Designing a minibinder against a circadian clock protein

Target sequence: MTAAAMEQDGYNLRLYVAGQTPKSVAALANLKKLCETHLPGRYTIEVIDLMKDPALAQRDQIVAIPTLIRQLPEPLKRIIGDLSNAEKVLVGLDIAPS

Starting binder: SEEEKKQLLEYFLIVEEVQDEVFKELKEEGHDYEGSDLEALSEEEKKEAIRRIRKKLRKKLKKRLKGAAPRFIPILAPPDEDQ

Folding the sequences together gives this model.
Amino acid sequence: MTAAAMEQDGYNLRLYVAGQTPKSVAALANLKKLCETHLPGRYTIEVIDLMKDPALAQRDQIVAIPTLIRQLPEPLKRIIGDLSNAEKVLVGLDIAPS
Amino acid sequence: SEEEKKQLLEYFLIVEEVQDEVFKELKEEGHDYEGSDLEALSEEEKKEAIRRIRKKLRKKLKKRLKGAAPRFIPILAPPDEDQ
């Protein structure tokens, strides 16, 4: 067991969306479902709405929407799209399926 | 304002349209980026995807968005302080 694993055992996730566009709504719903299925009790999701603060896209180097960022565990992961392919997203987040 | 919100929403809808077109093209070329970890891409792969998106977006914005696009457009944020 590493020191990093002892300090943090969860996933800190941030989802950048653009209001309620179809892709934004789908991405949040898909992310919630994926996390409840594979990470119950081990995740946080922060939703950043670029309609409310578009400058955050430049600050956080968002190049597509929706974008999911896994801040923890390190290293940072960045996944784009509506997250509809759950198996692919799990691979991108480095989460072992079941 | 309501006008600014409408322009920003239209901008994001155009962005999503451009992304779909570019990622579809790249997928046909063997590069399936949607849903994948973009941090694992080489710098050349990232630059090419961004270049295609920026080119198509600039073209569509000129045709479809009459007012000025918001300056800090999130999808094509300039790589540095040039713009």

All structures and effects on binding described here are computed predictions, untested by experiment.

1. Suppose we can afford only mutations that improve predicted binding: does F12L qualify? It doesn't; predicted binding falls sharply. In the binder's first helix, F12 rests against the target's A18, L50, M51 and I65. With leucine, the model finds no reliable bound arrangement, suggesting that this greasy patch needs the broad aromatic ring.

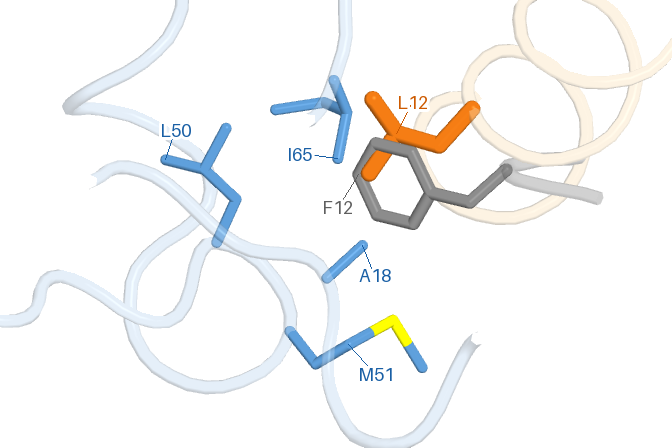
F12L beside target A18, L50, M51 and I65, with the old side chain gray, the new one orange and target residues blue. Only one of the repeated predictions is pictured each time, with dashes for its possible hydrogen bonds; the text follows the consensus of the predictions, so the two can differ.

2. Does I75M improve recognition of the target? No; predicted recognition is about the same. This third-helix side chain trades the target's V63 for A57 and I65, apparently an even exchange of hydrophobic contacts. I75 stays.

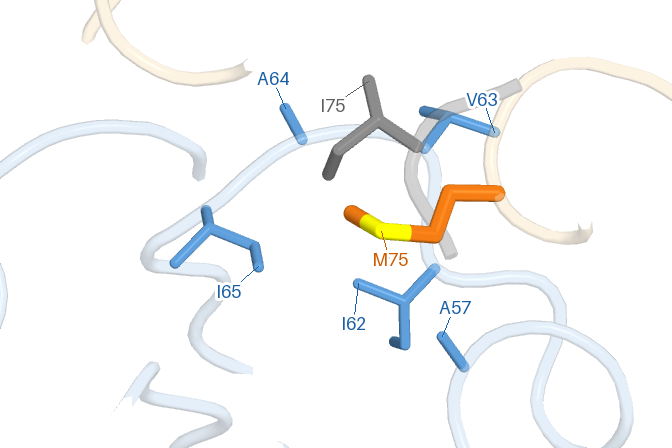
I75M with target A57, V63 and I65 among the residues shown.

3. May I ask whether E34R is bad news for binding? It is predicted to be neither good nor bad. This loop position loses its salt bridge to target K23 and its contact with G81, but escapes the like charge of D82 and now touches I80. Its backbone hydrogen bond to target K88 survives. Gains and losses may cancel, and E34 stays.

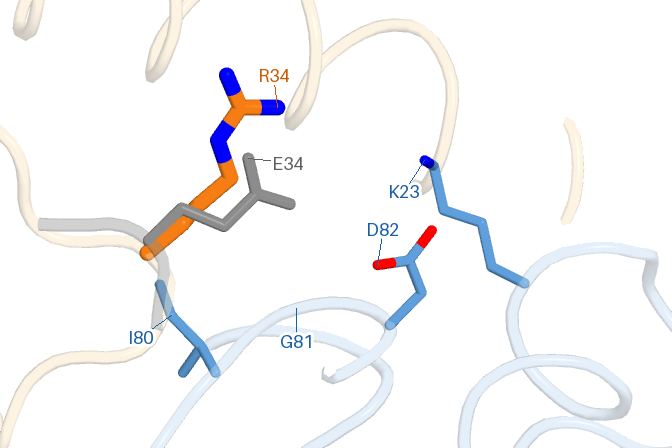
E34R near target K23, I80, G81 and D82.

4. What is your call on Q19M: keep, cut or indifferent? Cut; predicted binding worsens. In the first helix, Q19 lies against target A64 and I65 and hydrogen-bonds to the I65 backbone. Methionine cannot replace that bond and only grazes target A64 and I80, with the binder sitting differently. The amide probably helps fix the binder's position.

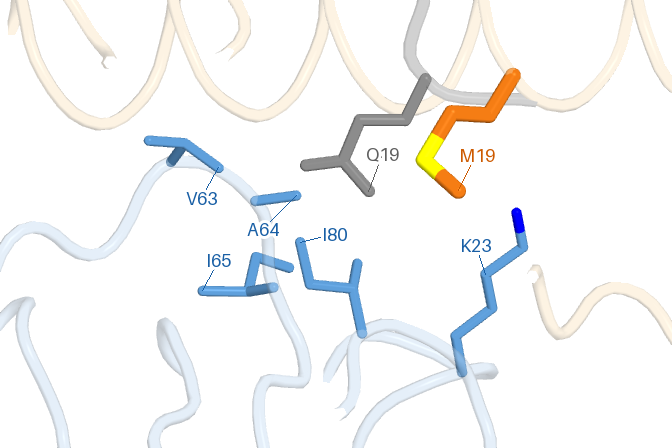
Q19M with target A64, I65 and I80 among the residues shown.

5. On a budget for improvements only, does G35V make the cut? No; modeled binding goes down. The binder's loop residue G35 makes a backbone-to-backbone hydrogen bond with target I80, which valine gives up for contact with I79. Binder E34 gains a salt bridge to target K88 but leaves G81, and both D32 and E34 lose their backbone bonds to K88. A side chain here seems to disturb the loop.

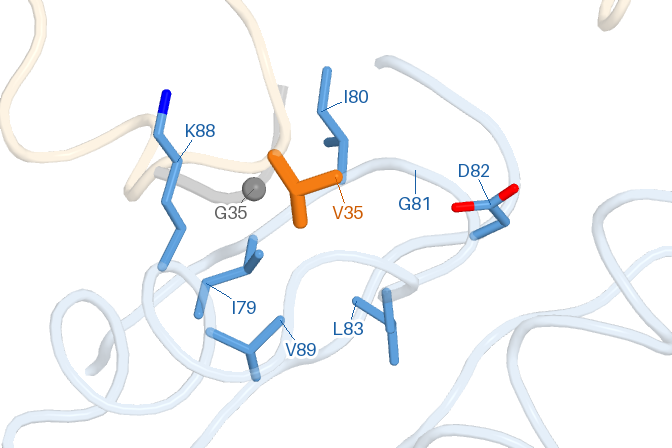
G35V with target I79, I80, G81 and K88 among the residues shown.

6. Is the target better recognized with F12Y? No; predicted recognition is essentially unchanged. Tyrosine retains the contacts with target A18, L50, M51 and I65, and adds a hydrogen bond to the L50 backbone without evident benefit. Set beside F12L, this suggests that the ring is what matters. F12 stays.

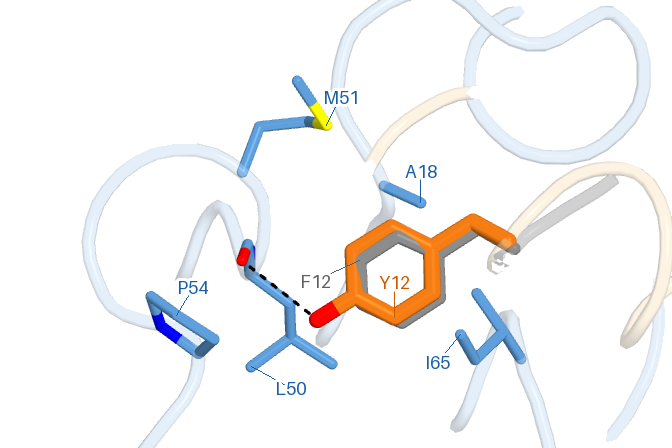
F12Y beside target A18, L50, M51, P54 and I65.

7. Would G35Y be bad news for the binder? Yes; predicted binding weakens. Tyrosine preserves the backbone bond to target I80, touches G81, L83, N85, K88 and V89, and hydrogen-bonds to D82 and S84. Yet, as with valine, binder D32 and E34 lose their backbone bonds to target K88, and E34 leaves G81. Glycine's small size or flexibility may be worth more than the added contacts.

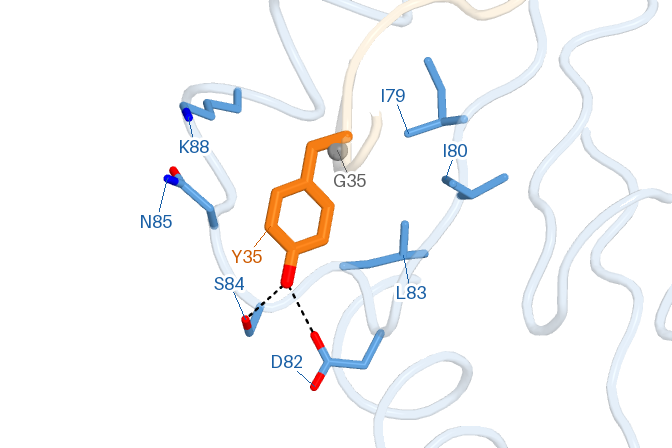
G35Y with target I80, D82, S84 and K88 among the residues shown.

8. Keep, cut or shrug at S36D? Cut; computed binding declines. The loop's S36 only brushes target R78, I79, I80 and K88. Aspartate puts a negative charge near target D82, so repulsion is a plausible cause.

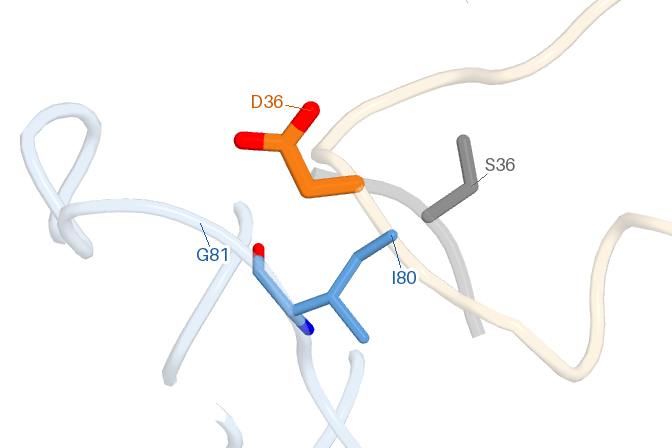
S36D near target I80 and G81, with the old binder overlaid on the new pose.

9. If only gains are worth paying for, does A69L qualify? It does; predicted binding rises greatly, and this becomes the running best. Neither residue at this third-helix position holds a steady contact with the target. Elsewhere, binder E16 gains a hydrogen bond to the target's K23 backbone, F23 reaches target A64 and I53 meets target V63, while D32 loses its backbone bond to target K88. Leucine may act indirectly, by settling the binder's own fold.

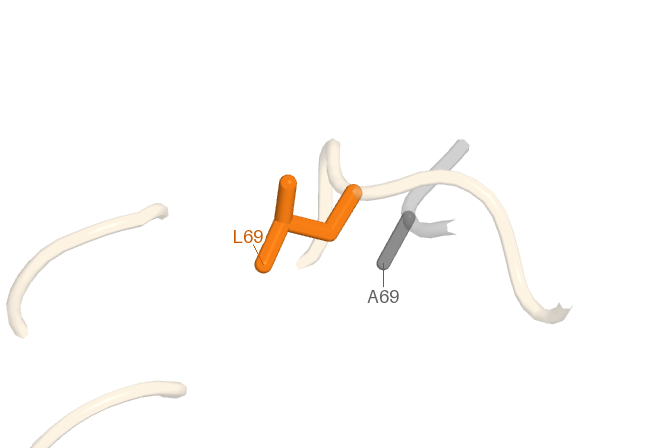
A69L, with no target residue close enough to be drawn.

10. Does F23W, added to A69L, sharpen recognition? No; predicted recognition worsens. The first helix's F23 touches target A64 and I80, whereas tryptophan keeps only I80. Binder D32 regains its backbone bond to target K88 and I75 meets A57, but Q19 loses its packing against target I65 and E16 its bond to the K23 backbone. The larger ring may nudge the helix out of place.

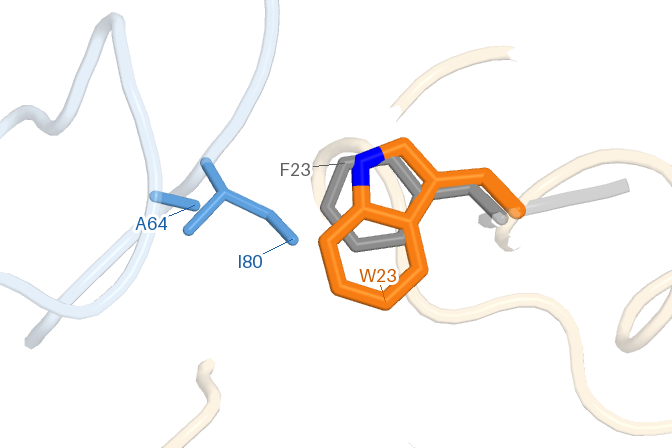
F23W beside target A64 and I80.

11. Might I ask whether P70L spells trouble? No, it is good news: predicted binding improves, making A69L/P70L the running best. This third-helix position also lacks steady target contact before and after. Binder L38 now leans on target R78, P74 gains a backbone hydrogen bond to target Q58, and E34 no longer sits near the like charge of target D82. Replacing proline, which constrains the backbone, may let the helix settle more favorably.

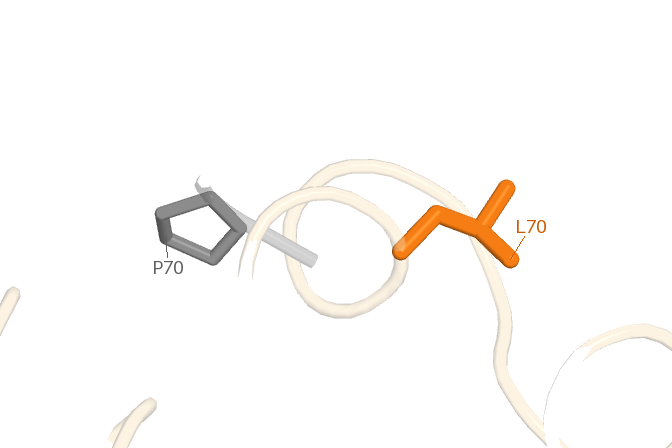
P70L, with the old binder overlaid on the new pose and no target residue close enough to be drawn.

12. Your verdict on L8A: keep, cut or indifferent? Cut; predicted binding drops steeply. In the first helix, L8 rests on target M51, which alanine scarcely reaches. Binder E16 also loses its contact with target I65 and its bond to the K23 backbone, and L76 leaves target I62. Leucine's bulk appears to steady the interface well beyond its own contact.

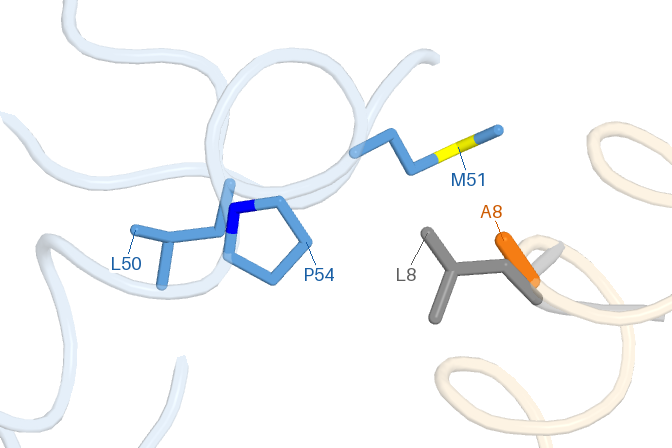
L8A near target L50, M51 and P54.

13. With funds only for better binders, does S36Y earn a place? It doesn't; predicted binding is flat. Tyrosine lies against target K88, while binder D32 loses its salt bridge to that lysine. This loop position evidently has room for bulk, which supports charge as the trouble with S36D. S36 stays.

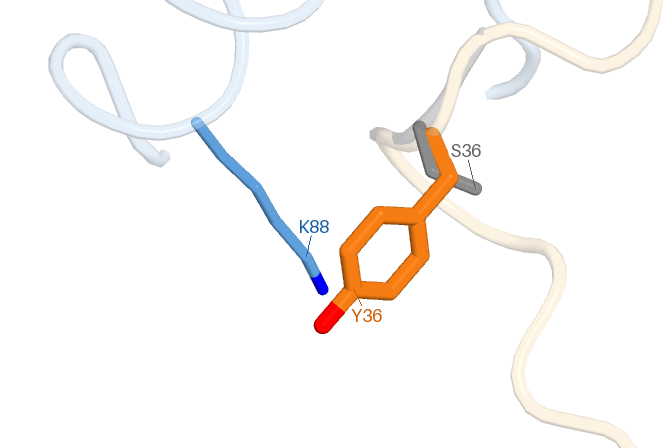
S36Y beside target K88.

14. Does P74Y confer better recognition? No; modeled recognition worsens. Both residues at this third-helix position make the same backbone hydrogen bond to target Q58, so the contacts do not explain the decline.

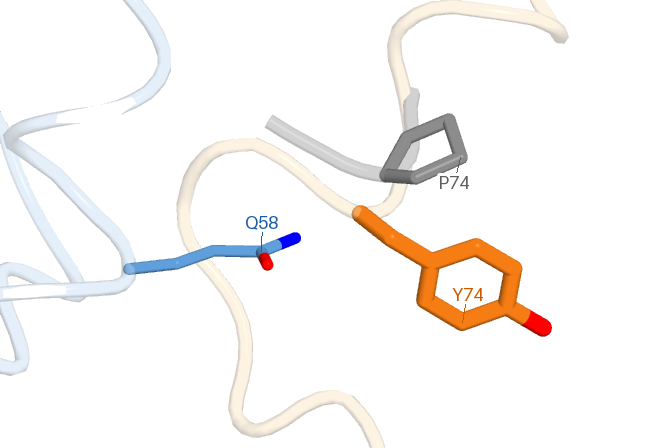
P74Y beside target Q58.

15. If you don't mind my asking, is E16K bad news? Yes, very bad news for predicted binding. In the first helix, E16 nestles against target T21, K23 and I65, hydrogen-bonding to T21 and the K23 backbone. With lysine, no dependable complex emerges. Lysine cannot accept those hydrogen bonds, and its positive charge probably repels target K23.

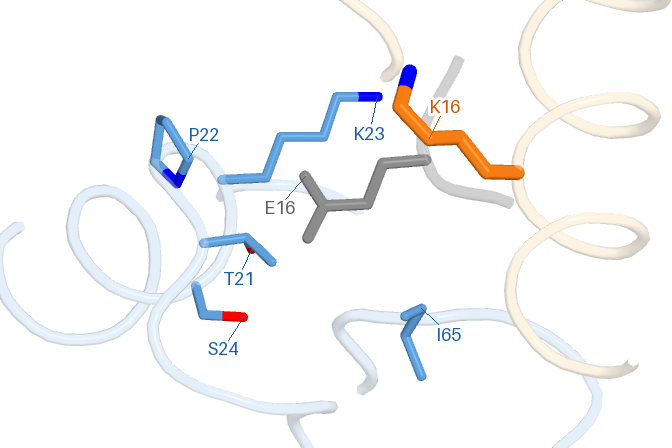
E16K near target T21, P22, K23, S24 and I65.

16. Keep, cut or indifferent on I50Q? Cut; predicted binding is far weaker. From the second helix, I50 presses against target Q61 and V63, while glutamine only skims V63. Binder I53 also leaves target V63, F23 leaves A64, and D37 loses its hydrogen bond to the target's R78 backbone. A polar side chain likely disrupts this hydrophobic cluster.

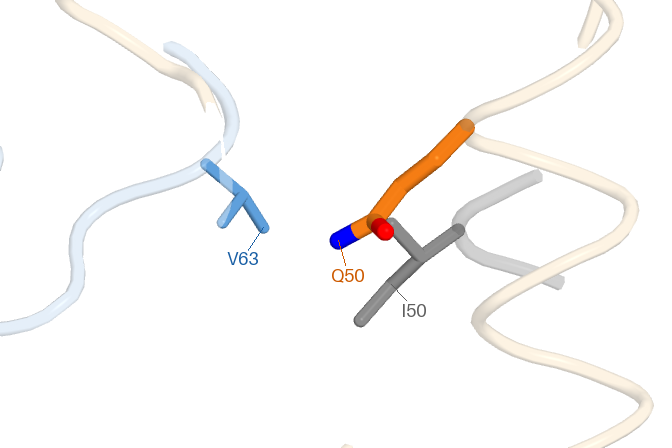
I50Q near target V63, with the old binder overlaid on the new pose.

The best design overall is A69L/P70L, which has a confidently modeled interface and is predicted to bind far better than the starting binder.

Final binder: SEEEKKQLLEYFLIVEEVQDEVFKELKEEGHDYEGSDLEALSEEEKKEAIRRIRKKLRKKLKKRLKGALLRFIPILAPPDEDQ

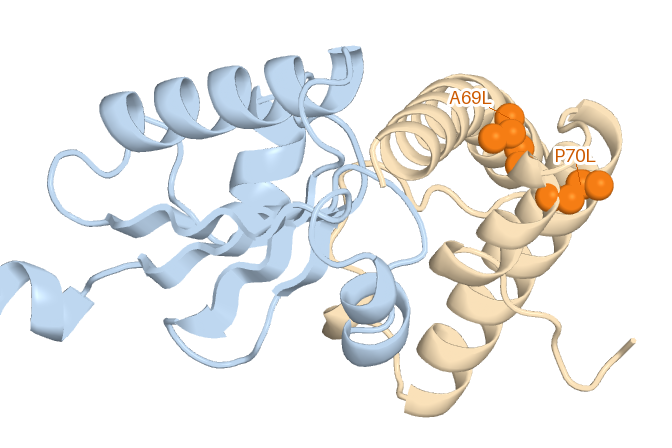
The final complex, with the target pale blue, the binder pale orange and the side chains changed by A69L/P70L as orange spheres.

Against this target, the predictions favor hydrophobic cover: binder L8 on target M51, an aromatic ring at binder position 12 over target A18, L50, M51 and I65, binder F23 against target A64 and I80, and binder I50 against target V63. They also favor precise polar partners, with binder E16 bonding to target T21 and K23, and binder Q19 to the target's I65 backbone. In the loop, which runs along target R78 and I80, they prefer glycine at binder position 35.

The predictions argue against shrinking L8 or F12, enlarging F23, making I50 polar, swapping Q19 for methionine or P74 for tyrosine, and placing positive charge at position 16 or negative charge at 36. Binder positions 34 and 75 tolerate the changes tried. The predicted gains come from leucines at 69 and 70, neither in steady contact with the target, so residues that may shape the binder deserve attention alongside those that touch its partner.